# Reading side-chain changes in a nanobody against an MmcQ/YjbR protein

The target, an MmcQ/YjbR family DNA-binding protein: MTISELLLYCMAKPGAEQSVHSDWKATQIKVADVLFALVKEVEDKRPAVSLKASPELAELLREQHVDIRPSRHLNKAHWSTVFLDGSLPDSQIYYLVDASYQQAVRLLSEPTRQQLSR

The starting nanobody (VHH): EVQLVESGGGLVKPGGSLRLSCAASGFTSSIHIMAWFRQAPGKEREFVSAIKRGGSTAYADSVKGRFTISRDNAKNSLYLQMNSLRAEDTAVYYCAALIRPPGAVRYGIKIVWGQGTLVTVSS

Predicted starting complex, target first:
């Protein structure tokens, strides 16, 4: 999966907005100002995305997949970096994006959530 | 299946304008989002702008205020109005669509790309 394909999938999520974080040279993707994906190249220009999960799921994913590592920039209990050029199938990466998006939506106020579902 | 064909690229001087078009054909009702990407020589393909099914738009920081994405649902066409062009806007511009084919499983997403149209900004 390429960074461009990943970005297009993330941007299709309801209420998704993107911006560049100049200090990290990364694309931030947020819903109602809550981050759910951080996209950049890391380690020798490898394409990657940082995604949020419950601490239990994050730990399990890192144990099972060499291409999933703790985030360097974000809370390591919740945020993992997924390499897009590794062994994970595209369908699994899409699932992890959706899970991260739902984590962000759960933090939103009820009026904000209702605006997303229309 | 969906097919995308870009047009409207060309040579323009700095400060000039161009309007890119992308004609979508096939089963276009399955398109969830359409977007423009660009790739400069020796660079990675980068996001330019997107428009979602509901009409909301997004822009890369480098093009905000200069580029405008729009679509004509009746013609199944996507447009990019590019104003105040700069040398760094020189690139091949690609149209993209994210599609969920009918009957696809939850994550049976497909991304379709056009072949690209060249924009050269040079004095």
């Amino acid at each position: 999966m390429t960074i461009s394909e990943l970005l297009l999938y993330c941007m299709a999520k309801p209420g998704a907005e993107q911006s560049v974080h100049s200090d990290w040279k990364a694309t931030q993707i947020k819903v109602a100002d809550v981050l759910f994906a951080l996209v950049k190249e890391v380690e020798d220009k490898r394409p990657a995305v940082s995604l949020k999960a419950s601490p239990e799921l994050a730990e399990l994913l890192r144990e099972q997949h060499v291409d999933i590592r703790p985030s360097r920039h974000l809370n390591k209990a919740h945020w993992s970096t997924v390499f897009l050029d590794g062994s994970l199938p595209d369908s699994q990466i899409y699932y992890l994006v959706d899970a991260s998006y739902q984590q962000a939506v759960r933090l939103l106020s009820e009026p904000t959530r209702q605006q997303l579902s229309r | 299946e969906v097919q995308l064909v870009e047009s409207g690229g060309g040579l323009v001087k700095p400060g000039g304008s161009l309007r890119l078009s992308c004609a979508a054909s096939g089963f276009t009702s399955s398109i969830h989002i359409m977007a423009w990407f660009r790739q400069a020589p020796g660079k990675e393909r980068e996001f330019v702008s997107a428009i979602k099914r509901g009409g909301s738009t997004a822009y890369a920081d480098s093009v905000k205020g200069r580029f405008t994405i729009s679509r004509d649902n009746a013609k199944n066409s996507l447009y990019l109005q590019m104003n105040s062009l700069r040398a760094e806007d020189t690139a091949v511009y690609y149209c993209a669509a994210l599609i969920r084919p009918p009957g696809a499983v939850r994550y049976g997403i497909k991304i379709v790309w056009g072949q690209g149209t060249l924009v050269t900004v040079s004095s």

The site centers on a target helix running through Ser4, Glu5, Leu8, Tyr9, Met11 and Ala12. It extends to a loop and strand around Ala16 and Gln18, and to another helix bearing Ser91, Tyr94, Tyr95 and Asp98. The nanobody meets this surface with its three CDR loops and part of its framework. Numbering is sequential along each chain and follows no antibody scheme.

Every structure and outcome here reflects a prediction model's view of the interface, and none is a laboratory measurement. Each round is compared with the baseline, the best design up to that point.

## Round 1: I111V

I111V, in CDR3, is a predicted gain and enters the baseline. Valine sits against target Glu5 and Leu8 just as isoleucine does. The shorter side chain may fit more comfortably, though the unchanged contacts do not show why.

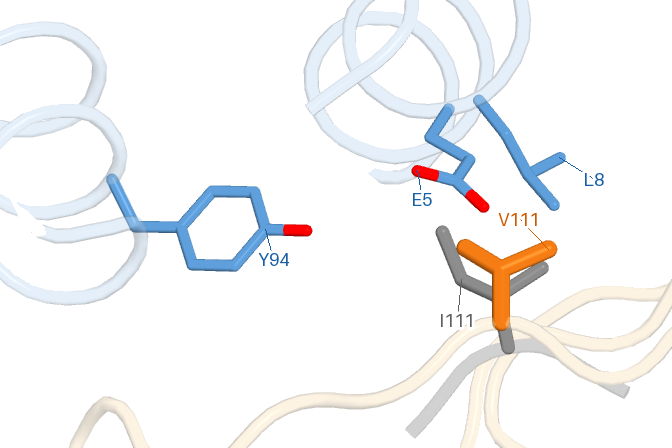
I111V beside target Glu5, Leu8 and Tyr94, with the old side chain gray, the new one orange and target residues blue. Each close-up shows one of several predicted models, with close polar atoms joined by dashes; a bond that most other predictions lack is treated as absent in the text.

## Round 2: L98H

L98H, also in CDR3, brings a large predicted loss. Leucine rests against target Leu8 and Tyr9, whereas the histidine variant cannot be placed reliably. A polar ring probably suits this hydrophobic patch poorly.

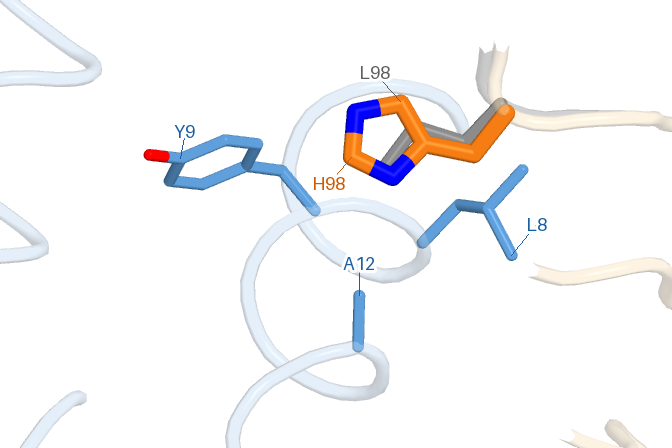
L98H laid onto the baseline pose, near target Leu8, Tyr9 and Ala12.

## Round 3: L98K

L98K is predicted to be strongly deleterious. Leucine's contact with target Leu8 and Tyr9 gives way to an uncertain binding mode. Lysine has a long hydrocarbon stem, but burying its charged tip here would likely be costly.

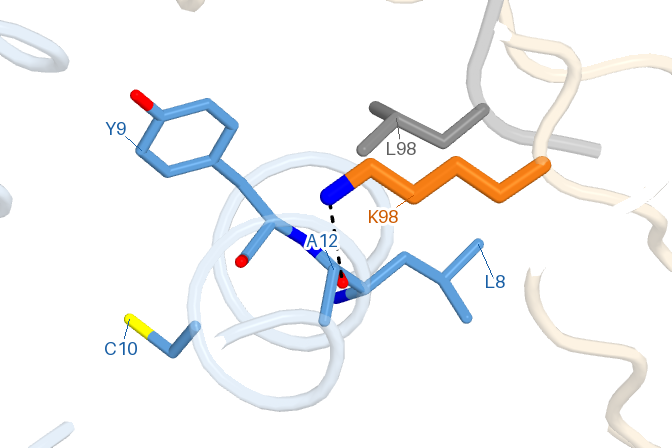
L98K with target Leu8, Tyr9, Cys10 and Ala12.

## Round 4: L98V

With L98V, the predicted loss is again large, and no dependable complex emerges. Valine is hydrophobic but shorter than leucine and may not reach target Leu8 and Tyr9. Nonpolar character alone appears insufficient.

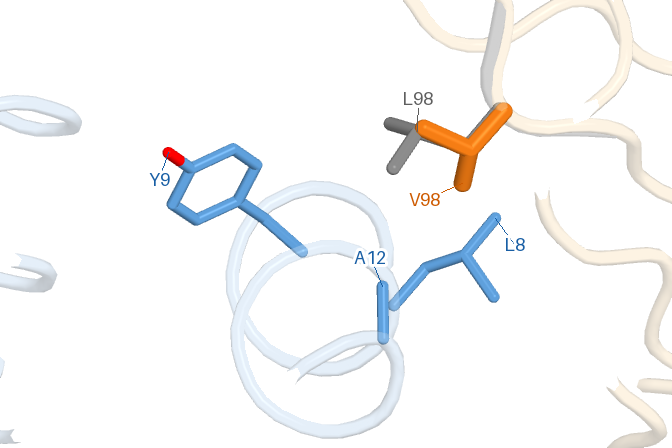
L98V superimposed on the baseline pose, beside target Leu8, Tyr9 and Ala12.

## Round 5: A96L

A96L, at the base of CDR3, gives a large predicted loss. Alanine only grazes target Leu8, and with leucine the nanobody has no well-defined placement. A light contact need not mean there is room to grow.

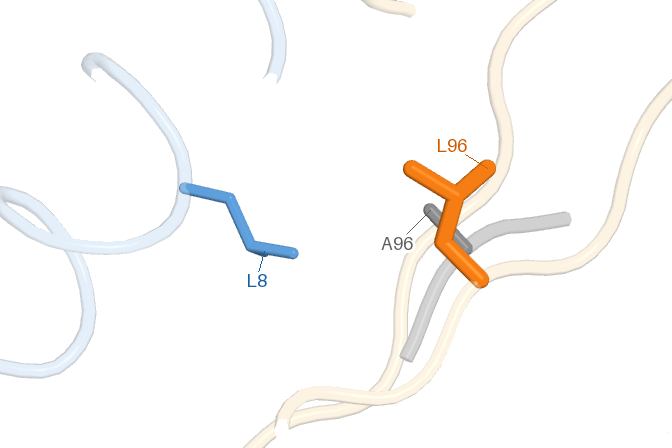
A96L next to target Leu8.

## Round 6: K52W

K52W, in CDR2, is predicted to be neutral, so lysine stays. Lysine touches target Ala12 and hydrogen-bonds to the backbone of target Lys13. Tryptophan instead bonds to the target's Met11 backbone and lies against Met11 and Arg118.

Elsewhere, binder Tyr107 loses its contact with target Tyr94 and Tyr95 and its hydrogen bond to Asp98, while binder Arg106 settles against target Ser91, Tyr94 and Tyr95. These exchanges may roughly cancel.

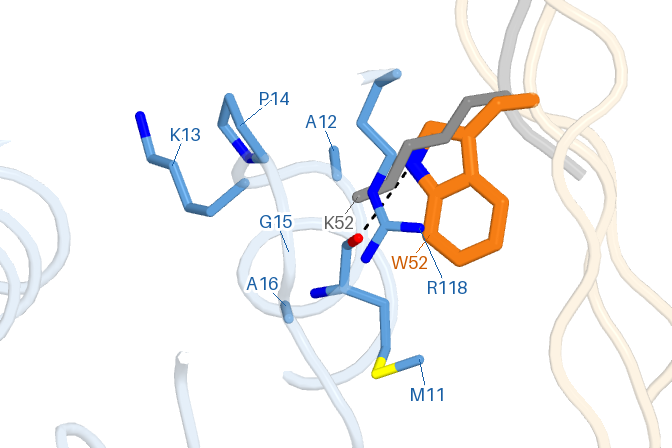
K52W with target Met11 through Ala16 and Arg118.

## Round 7: A58D

A58D, in CDR2, is predicted to be beneficial and is carried forward. Alanine scarcely reaches target Met11 and Glu17. Aspartate contacts target Met11 and Gln18 and hydrogen-bonds to the Gln18 backbone, so its extra reach plausibly engages an underused edge of the site.

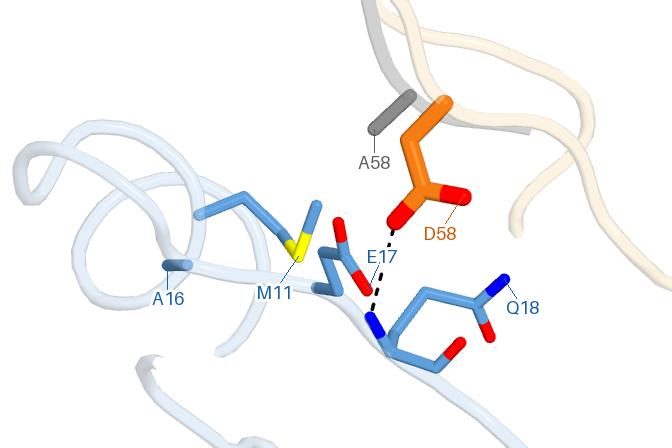
A58D with target Met11, Ala16, Glu17 and Gln18.

## Round 8: Y107W

The CDR3 change Y107W is neutral in the prediction and is not kept. Tyrosine lies along target Ser91, Tyr94, Tyr95 and Asp98, hydrogen-bonding to the last, while tryptophan merely brushes Ser91. The contacts do not explain why giving up so much costs so little.

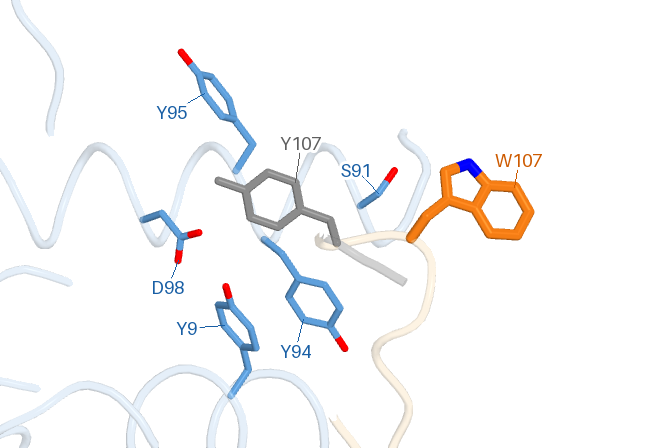
Y107W with target Tyr9, Ser91, Tyr94, Tyr95 and Asp98.

## Round 9: K52W

On the baseline that now carries Asp58, K52W produces a large predicted loss. Here lysine touches target Ala12 and hydrogen-bonds to the target backbone at Met11, Lys13 and Ala16. The tryptophan variant finds no convincing orientation.

Only A58D separates this background from that of round 6. Lysine may matter more now that it is more fully engaged, a reminder that a change's effect depends on its neighbors.

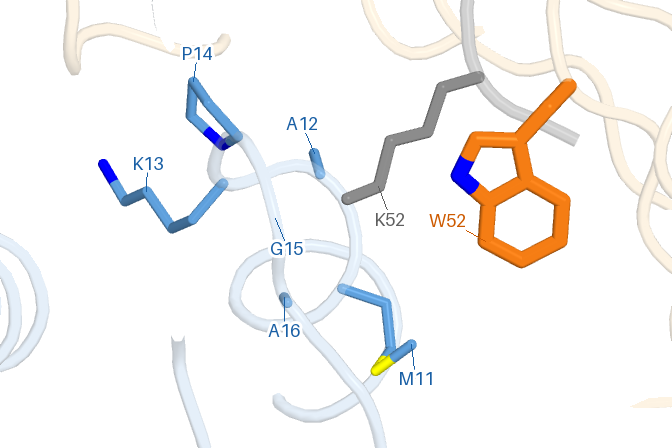
K52W with the target stretch from Met11 to Ala16.

## Round 10: I33Y

I33Y, in CDR1, is predicted to be highly deleterious. Isoleucine nestles among target Leu8, Met11 and Ala12, and tyrosine leaves the complex unresolved. Its rigid ring is probably too bulky for this spot on the helix.

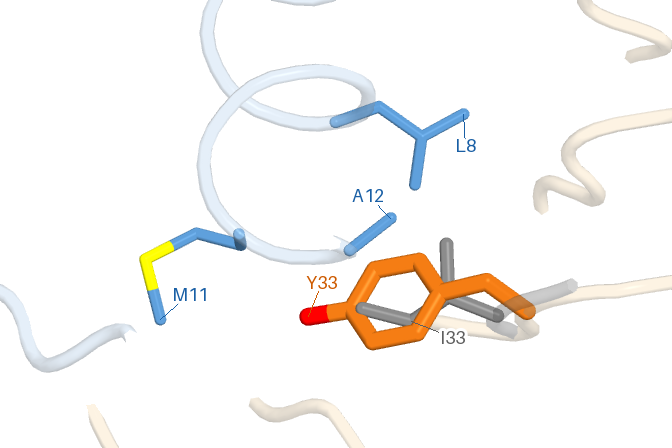
I33Y facing target Leu8, Met11 and Ala12.

## Round 11: I109P

I109P, in CDR3, makes essentially no predicted difference, and the baseline stands. Proline keeps isoleucine's contacts with target Tyr9 and Tyr94, although binder Tyr107 parts from target Ser91. The loop seems to tolerate proline's constrained backbone.

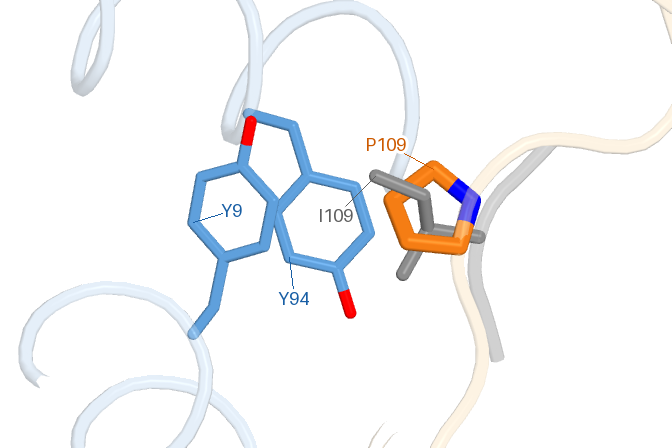
I109P near target Tyr9 and Tyr94.

## Round 12: I109Y

I109Y yields a predicted gain and joins the baseline. Its target partners remain Tyr9 and Tyr94, while binder Lys52 loses its hydrogen bond to the target's Lys13 backbone. An aromatic ring may match these tyrosines better than isoleucine or proline does, though the contacts alone cannot establish that.

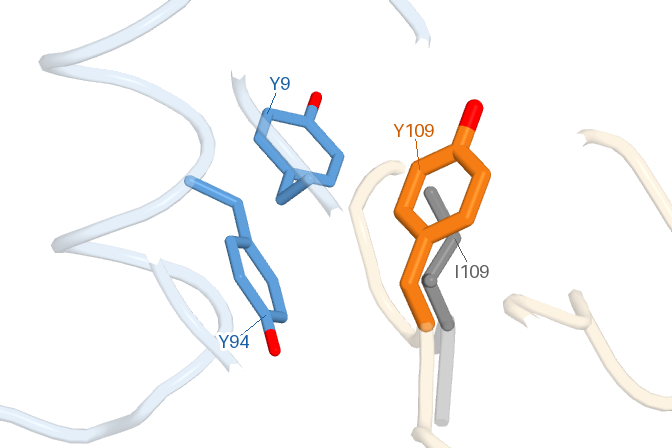
I109Y near target Tyr9 and Tyr94.

## Round 13: D58L

D58L is predicted to be neutral, so aspartate remains. Leucine retains contact with target Met11 and adds Glu17, but gives up the hydrogen bond to the Gln18 backbone. Binder Phe47 shifts from target Leu7 to Met11, and binder Lys52 trades contact with target Ala12 for a bond to the Lys13 backbone.

Since such different residues fare alike, reaching the target may matter more here than charge.

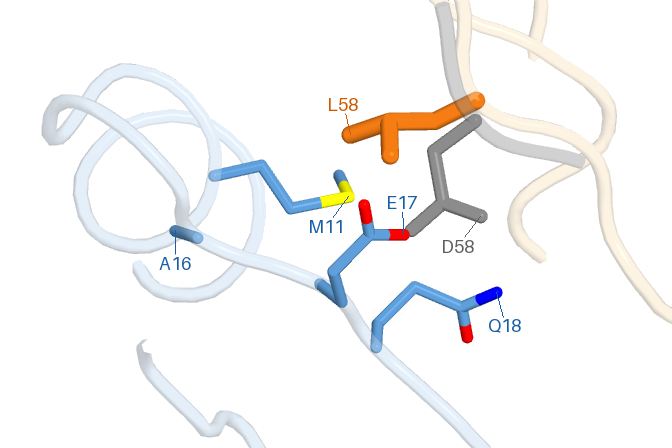
D58L with target Met11, Ala16, Glu17 and Gln18.

## Round 14: Y107I

A large predicted loss follows Y107I. Isoleucine still meets target Tyr94 and Tyr95 but no longer reaches Ser91 or Asp98. Binder Lys52 again swaps target Ala12 for the Lys13 backbone.

Lost contacts cannot be the whole explanation, because tryptophan loses more in round 8 and is neutral. The position may prefer a large aromatic residue.

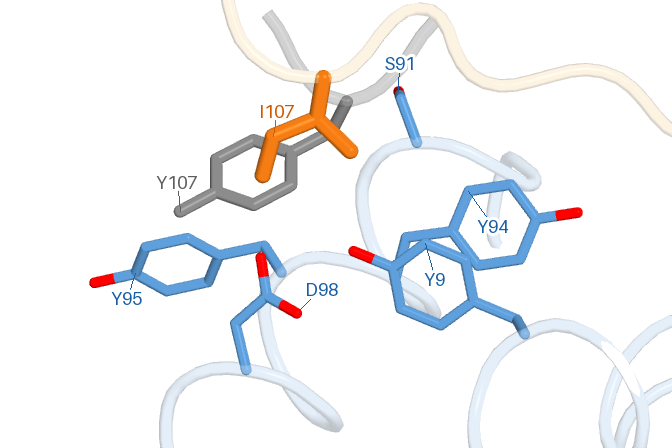
Y107I with target Tyr9, Ser91, Tyr94, Tyr95 and Asp98.

## Round 15: A96M

A96M is predicted to be strongly deleterious. Alanine's glancing contact with target Leu8 gives way to a complex the model cannot settle on. Even a flexible side chain seems too large here.

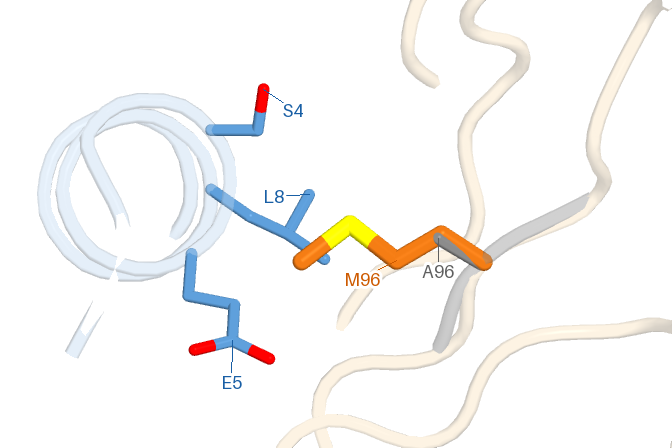
A96M laid onto the baseline pose, near target Ser4, Glu5 and Leu8.

## Round 16: A96Y

For A96Y, the prediction is a large loss. Tyrosine makes fuller contact with target Leu8 than alanine does, but the nanobody sits differently on the target. As with leucine and methionine, the added bulk probably conflicts with the original arrangement.

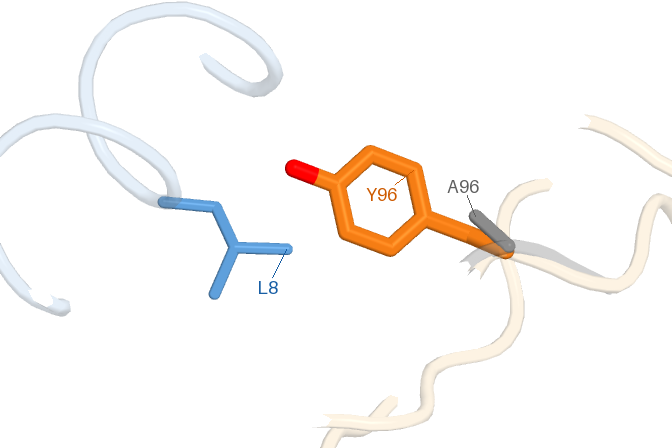
A96Y beside target Leu8, with the old binder laid onto the new pose.

## Round 17: I33M

I33M comes out as a predicted loss. Methionine preserves the contacts with target Leu8, Met11 and Ala12, although binder Lys52 loses touch with that alanine. Compact, branched isoleucine may fit better than either a flexible chain or a bulky ring.

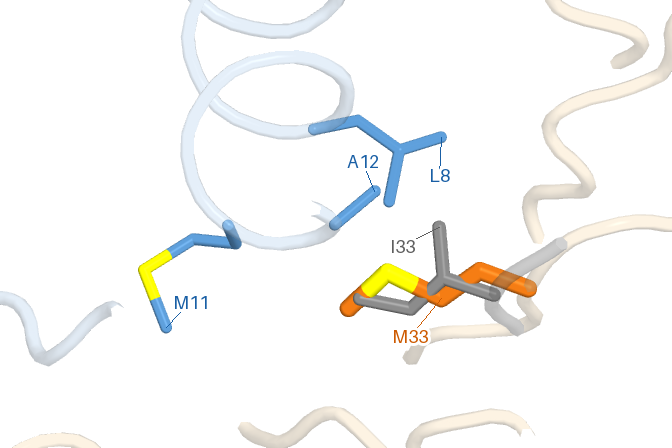
I33M facing target Leu8, Met11 and Ala12.

## Round 18: L98I

L98I results in a large predicted loss. Leucine's fit against target Leu8 and Tyr9 is replaced by an unreliable placement. Isoleucine is the same size but branches closer to the backbone, which suggests that shape itself matters here.

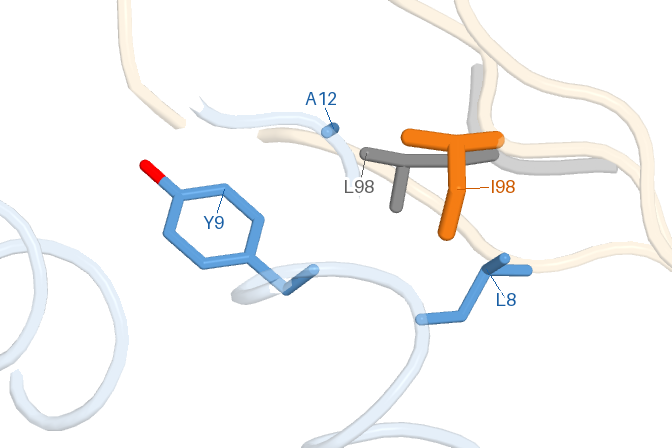
L98I superimposed on the baseline pose, beside target Leu8, Tyr9 and Ala12.

## The resulting design

The best design of the series carries I111V/A58D/I109Y: EVQLVESGGGLVKPGGSLRLSCAASGFTSSIHIMAWFRQAPGKEREFVSAIKRGGSTDYADSVKGRFTISRDNAKNSLYLQMNSLRAEDTAVYYCAALIRPPGAVRYGYKVVWGQGTLVTVSS

Together these changes give a large predicted gain over the start, and the interface is modelled with confidence.

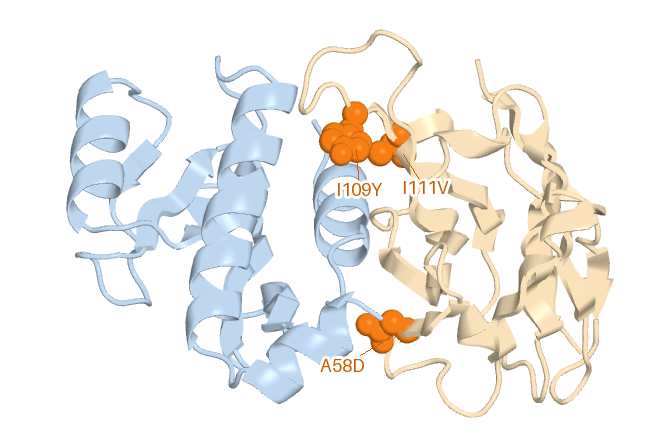
The whole final complex, with the target pale blue, the binder pale orange and the side chains changed by I111V/A58D/I109Y as orange spheres.

## What this target wants from a binder

The predictions favor a closely fitted hydrophobic center around target Leu8. On the binder, that means isoleucine at 33, leucine at 98, a small alanine at 96 and valine in preference to isoleucine at 111.

Around that center, they favor aromatic residues in CDR3, with binder Tyr109 against target Tyr9 and Tyr94 and binder Tyr107 along the target helix from Ser91 to Asp98. In CDR2, they favor Lys52 donating hydrogen bonds to the target backbone, and a residue at 58 long enough to reach target Met11, whether aspartate or leucine. The binder's framework residues Phe37, Phe47 and Trp113 add contacts, but their preferences are untested.

The binder changes to avoid, by these predictions, are added bulk at 96, tyrosine or methionine at 33, isoleucine at 107, tryptophan at 52 alongside Asp58, and replacement of Leu98, even by its close relatives.